# Editing a nanobody against an ArpU family regulator

The target is an ArpU family transcriptional regulator from an unclassified Paenibacillus, or possibly one domain of it. The site spans helical surface and neighbouring loops, including the C-terminal tail.

Target sequence: MVIKKVLPEIDVKAISSVMSEIFKQYVICKCTVSNPDREQYQRDVESAVNLLADEEKDLITHKFMVSEYIKDYQVYNFMIDPPISKDTFMKIRASAFYKLAILFQERGILQL

Starting nanobody: EVQLQASGGGLVQAGGSLRLSCAASGSGFKVVSMAWYRQSPGKERELVAKSSSGSTTYADSVKGRFTISNDAAKNTVDLQMNSLKPEDTAVYYCNAQVLILGPTRVSLNRVWGQGTQVTVSS

Numbering is sequential along each chain, with no antibody scheme. All structures and outcomes here are computed predictions, not measurements.

The target's helices present hydrophobic A14, V18 and I22 among charged K13, E21 and K24, and its tail runs through G108 to L112. The nanobody reaches both regions with CDR3, while CDR1 and CDR2 sit alongside. Each round edits the binder's parent sequence, the best design so far, and is compared with it.

## Round 1: S55->A

S55 in CDR2 only grazes target K13. Does removing its hydroxyl with S55->A matter?

Predicted binding hardly moves, and the parent sequence stays. Alanine brushes the same lysine, suggesting that the hydroxyl contributes little.

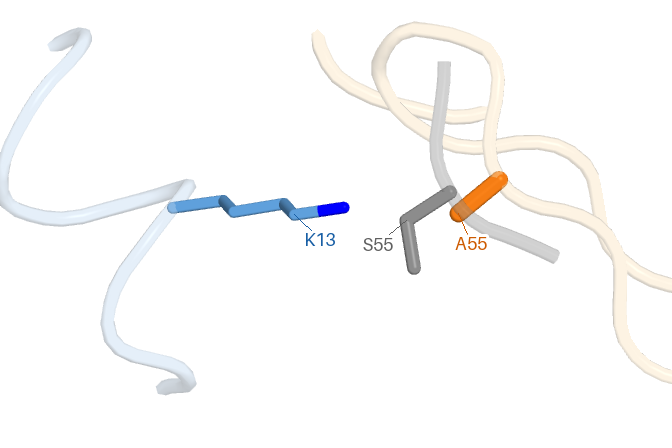
S55->A beside target K13, with the old side chain gray, the new one orange and the target's residues blue. Here and below, any dashes link polar atoms that lie close in one sampled model; the text goes by what most predictions agree on, which may be fewer bonds.

## Round 2: V32->I, S52->T, T104->A

V32 in CDR1 rests on target A14, S52 in CDR2 skims target K13, and T104 in CDR3 lies against target D37 and Y41. What follows from V32->I, S52->T and T104->A together?

The result is a predicted loss, so the edits are dropped. I32 keeps its contact and T52 settles against the lysine, but A104 only grazes target Y41, G108 and I109. Elsewhere, binder S107 gains a hydrogen bond to target Q111, while binder K50 and L108 lose target D11 and V18, respectively. Thinner packing may be responsible, though no edit is isolated.

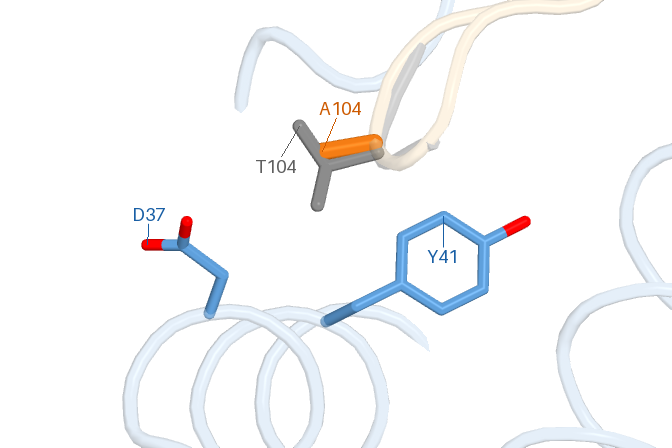
T104->A with target D37 and Y41.

## Round 3: K50->N

K50 in CDR2 forms a salt bridge with target D11. What happens when K50->N removes the charge?

The prediction is about level, and lysine stays. Asparagine finds no lasting partner, so the bridge appears dispensable, perhaps because water competes well for these charges.

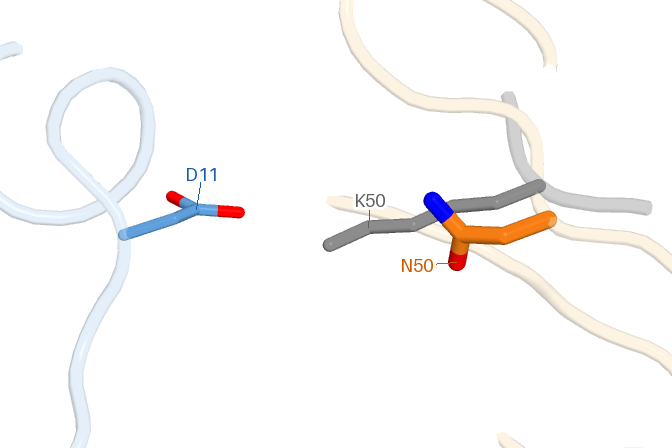
K50->N with target D11.

## Round 4: L99->I

L99 in CDR3 sits against target S17, V18 and E21. How does the interface respond to L99->I, which moves the side chain's branch toward the backbone?

It responds with a predicted gain, and I99 enters the parent sequence. Isoleucine touches the same residues, and binder T104 even loses target Y41, so the contacts do not explain the result. Its shape may fit the helix better or steady the loop.

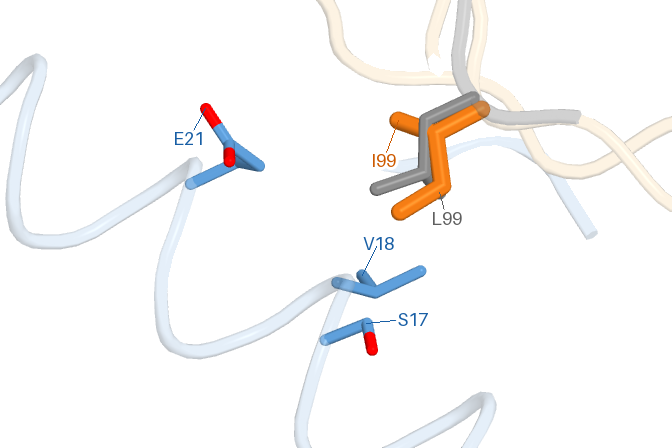
L99->I with target S17, V18 and E21.

## Round 5: R105->W, S107->A, N109->R

In the parent sequence's CDR3, R105 leans on target I109, S107 brushes target Q111, and N109 has no regular partner. Where do R105->W, S107->A and N109->R take the design?

They bring a predicted gain, and all are carried forward. W105 covers target I109 and Q111, A107 rests against that glutamine, and R109 hydrogen bonds to its backbone. Fuller coverage of the tail, helped by tryptophan's broad ring, is a plausible reason, but the credit belongs to the set.

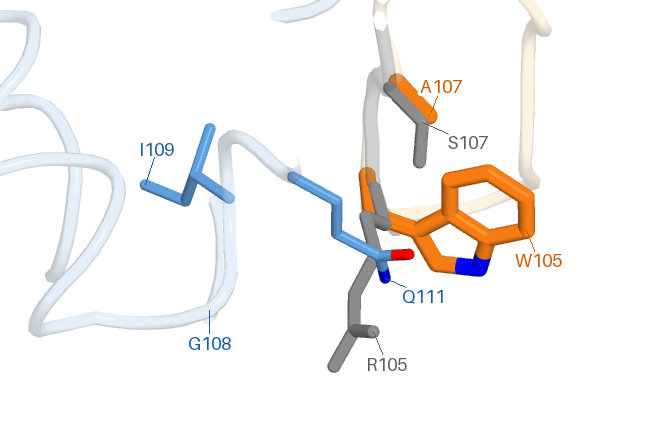
R105->W and S107->A with target G108, I109 and Q111.

## Round 6: K30->Y

K30 in CDR1 makes a salt bridge with target E21 but sits near the like charge of target K24. How does the balance shift with K30->Y?

It shifts to a predicted loss, and lysine is retained. Tyrosine touches and hydrogen bonds to target E21, while binder P103 loses its backbone hydrogen bond to target Q25. The charge pair is probably worth more than relief from the nearby repulsion.

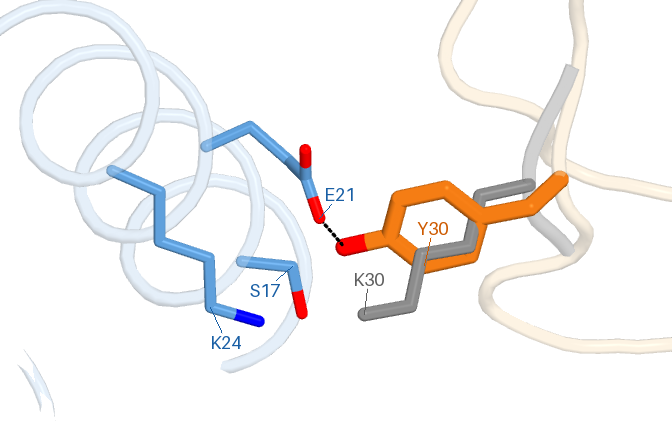
K30->Y with target S17, E21 and K24.

## Round 7: S52->Y, I99->F, P103->A

Binder S52 and P103 make backbone hydrogen bonds to target K13 and Q25, respectively, and I99 lies on target S17, V18 and E21. What should we expect of S52->Y, I99->F and P103->A?

The predicted loss is large, and the parent sequence stands. The variant cannot be placed reliably, leaving no contacts to read. The aromatic rings may crowd the helix, or removing proline may loosen CDR3.

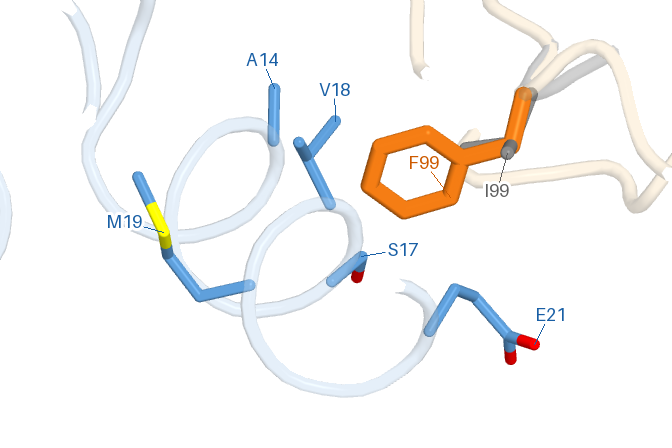
I99->F laid onto the earlier design's pose, with target A14, S17, V18, M19 and E21.

## Round 8: I99->S, R109->P

Binder I99 covers the patch around target V18, and R109 hydrogen bonds to the backbone of target Q111. How do I99->S and R109->P fare?

A large predicted loss rules the pair out. With no trustworthy arrangement of the complex, we can only infer that serine gives up hydrophobic surface, while proline cannot donate arginine's hydrogen bond and may distort the loop.

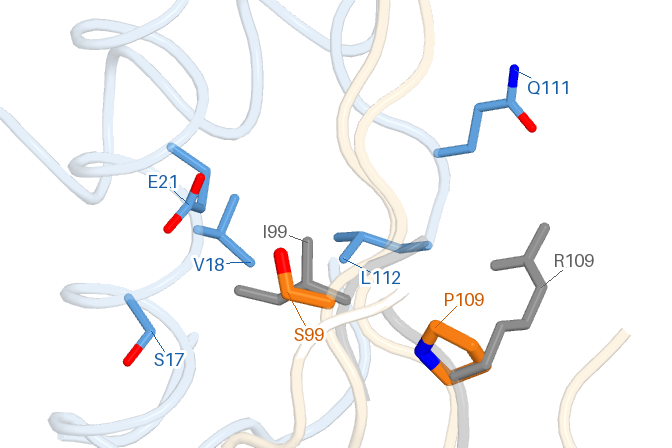
I99->S and R109->P laid onto the earlier design's pose, with target S17, V18, E21, Q111 and L112.

## Round 9: S55->D, G102->R

S55 lightly touches target K13, and G102 in CDR3 makes a backbone hydrogen bond to target Q25. What comes of adding charges through S55->D and G102->R?

A predicted gain puts both into the parent sequence. D55 forms a salt bridge with target K13, R102 holds no stable contact, and binder R109 gains a hydrogen bond to target Q111. The new charge pair is a likely contributor, consistent with alanine making no difference at 55, although the edits are not tested separately.

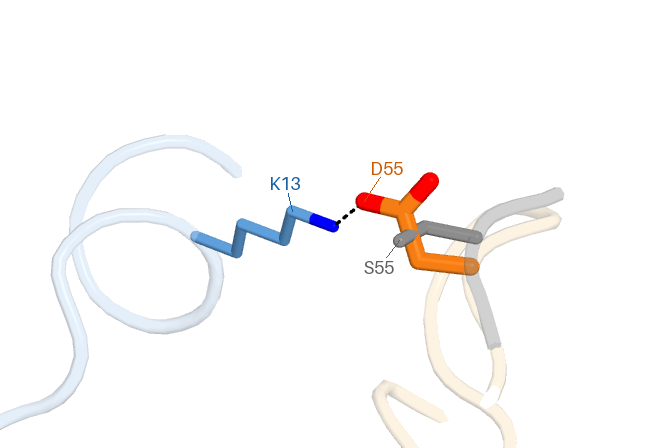
S55->D with target K13.

## Round 10: G28->F

G28 in CDR1 has no settled contact with the target. Does a large ring, through G28->F, make a difference?

Predicted binding is essentially unchanged, so glycine remains. Phenylalanine finds no partner either, and probably lies too far away. Binder S52 and S53 pick up contacts with target K13, to no evident benefit.

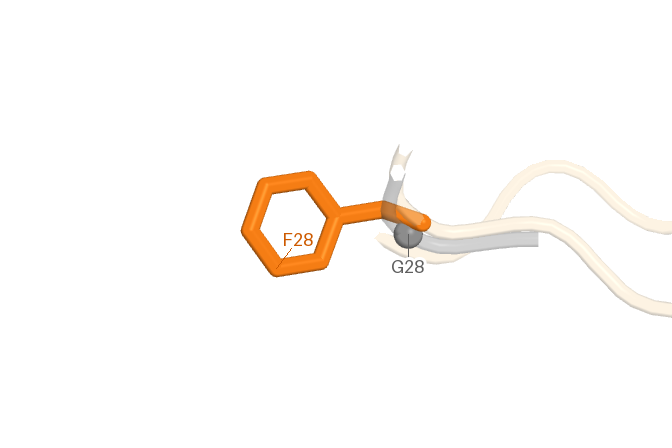
G28->F, with no target residue close enough to draw.

## Round 11: I99->V, L101->Y, P103->L

Along CDR3, I99 meets target S17, V18 and E21, L101 also meets that glutamate, and the P103 backbone bonds to target Q25. What do I99->V, L101->Y and P103->L do?

They produce a predicted loss and are set aside. V99 and Y101 keep the same partners, while L103 trades the hydrogen bond for contact with target R38. Binder S52 and S53 again pick up target K13. The missing bond, a looser loop or valine's smaller volume could each contribute.

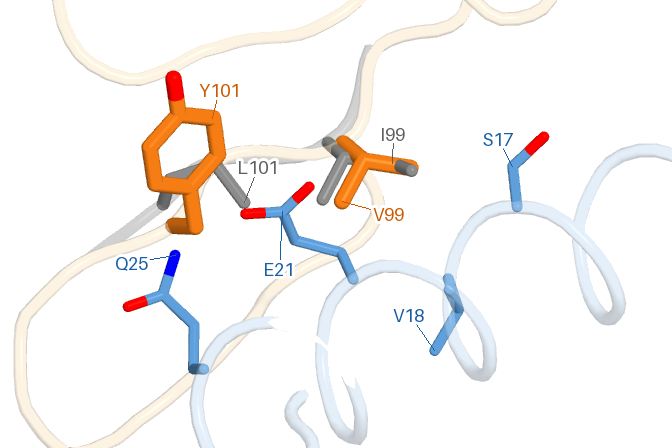
I99->V and L101->Y with target S17, V18, E21 and Q25.

## Round 12: T104->R, A107->S, L108->I

T104 touches target D37 and Y41, and A107 touches target Q111. L108 nestles among target A14, V18 and L112, pairing backbones with target Q111. Which way do T104->R, A107->S and L108->I move the prediction?

The answer is a large predicted loss, and none is kept. Yet R104 forms salt bridges with target D37 and D44, and binder S107 and Q97 hydrogen bond to the target's backbone. I108 reaches target I10 but loses target L112 and the backbone pairing, and binder R109 loses its bond to target Q111. The new polar contacts apparently cannot make up for a disturbed hold on the tail.

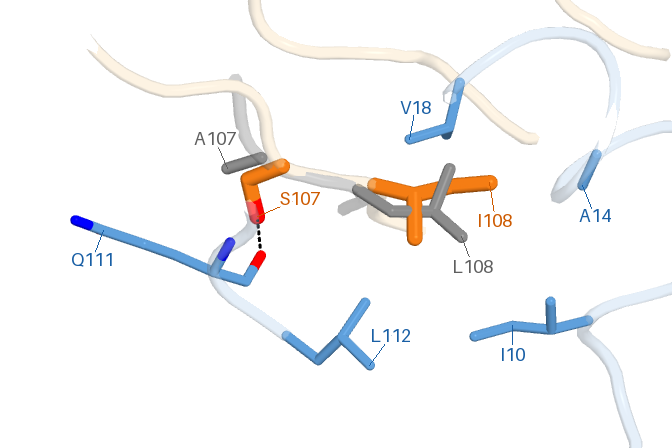
L108->I and A107->S with target I10, A14, V18, Q111 and L112.

## Round 13: S53->G, Q97->L, R102->Q

S53 in CDR2 and R102 lack persistent contacts, while Q97 in CDR3 just reaches target A14. What is the effect of S53->G, Q97->L and R102->Q?

There is neither a clear predicted gain nor a loss, and the parent sequence holds. G53 and Q102 stay unengaged and L97 still only skims the alanine, suggesting that these side chains are peripheral.

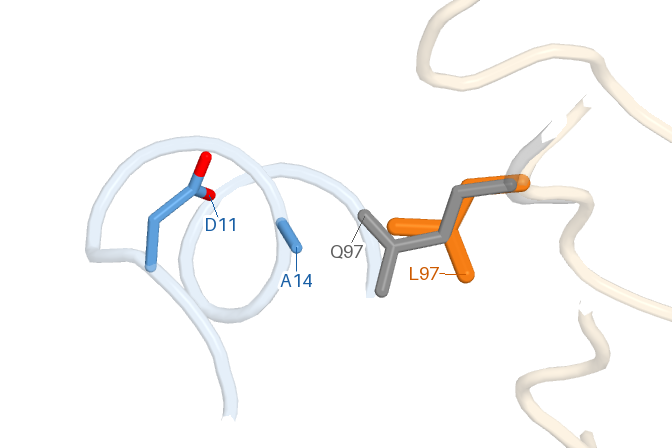
Q97->L with target D11 and A14.

## Round 14: K30->N, I99->L, W105->N

K30 pairs with target E21, I99 lies on target S17, V18 and E21, and W105 covers target I109 and Q111. How does the design take K30->N, I99->L and W105->N?

It shows a predicted loss, and the edits are discarded. N30 replaces the salt bridge with a hydrogen bond, L99 loses target S17, and N105 loses target Q111. Binder R102 bonds to that glutamine in place of R109, and binder V106 gains target L110. Rounds 4 to 6 make each edit a plausible contributor.

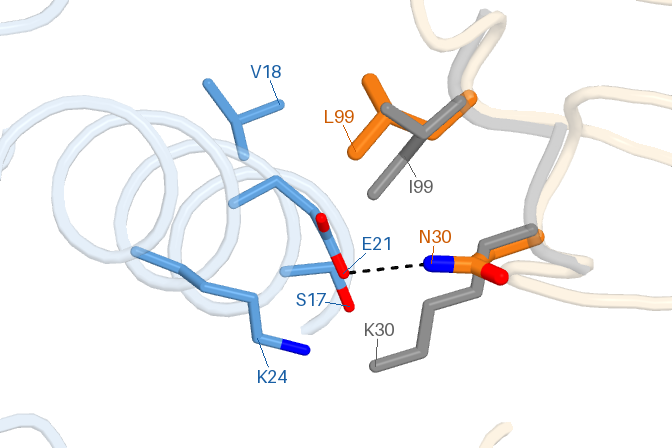
I99->L and K30->N with target S17, V18, E21 and K24.

## Round 15: K30->R, I99->M, L108->H

K30 bridges to target E21, while I99 and L108 share target V18, with L108 also holding the tail. What happens with K30->R, I99->M and L108->H?

This time the predicted loss is large, and the parent sequence is kept. No dependable binding geometry emerges. Arginine preserves the charge, so suspicion falls more on flexible methionine and on polar histidine in a hydrophobic spot.

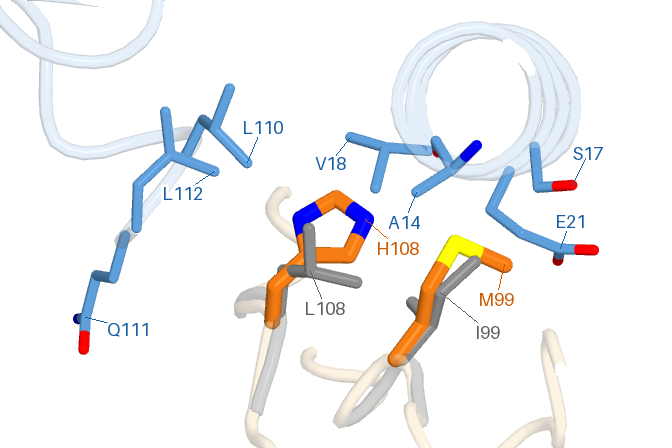
L108->H and I99->M laid onto the earlier design's pose, with target residues including A14, V18, E21 and L112.

## Round 16: S53->G

S53 makes no sustained contact with the target. Does S53->G on its own change anything?

The prediction stays much the same, and serine is kept. G53 grazes target K13 and binder S52 gains a backbone hydrogen bond to it, adjustments that seem to matter little.

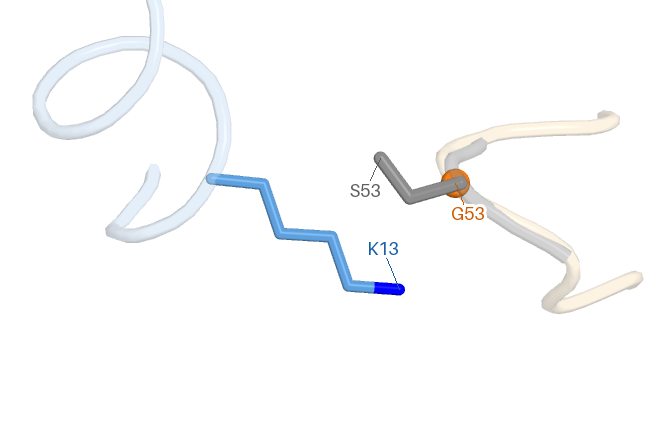
S53->G with target K13.

## The resulting design and what the target favors

The best design comes from round 9 and carries L99->I, R105->W, S107->A, N109->R, S55->D and G102->R. It shows a large predicted gain over the start, with a confidently modelled interface.

Final nanobody: EVQLQASGGGLVQAGGSLRLSCAASGSGFKVVSMAWYRQSPGKERELVAKSSSGDTTYADSVKGRFTISNDAAKNTVDLQMNSLKPEDTAVYYCNAQVIILRPTWVALRRVWGQGTQVTVSS

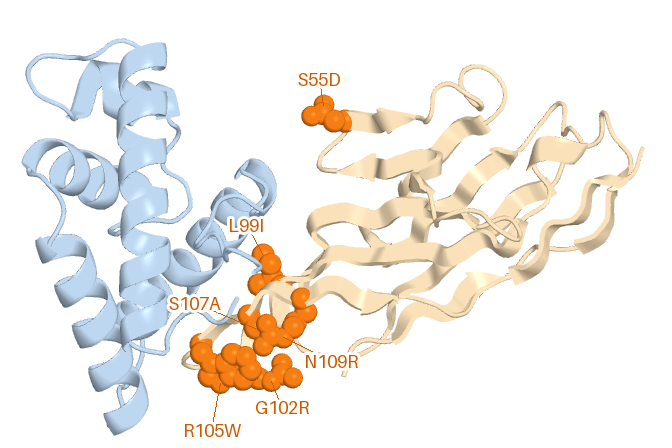
The whole final complex, with the target pale blue, the binder pale orange and side chains that differ from the start as orange spheres.

The predictions favor a CDR3 that holds the target's helix and tail together. Isoleucine is preferred at binder position 99, over target S17, V18 and E21, and is the only edit to give a predicted gain alone. Binder V106 and L108 place aliphatic side chains against target I22 and V18, respectively, while pairing their backbones with the tail. Broad W105, small A107 and hydrogen-bonding R109 are favored as a group around target Q111.

Around that core, the predictions favor a positive binder residue at 30 facing target E21, and probably a negative one at 55 facing target K13. Binder P103 and T104 seem worth keeping, though they are changed only alongside other edits. Binder positions 28, 50, 53, 97 and 102 tolerate the substitutions tried.

The changes to avoid are those that accompany predicted losses: replacing binder I99 or L108, neutralizing K30, or trading backbone pairing with the target's tail for extra salt bridges at the rim.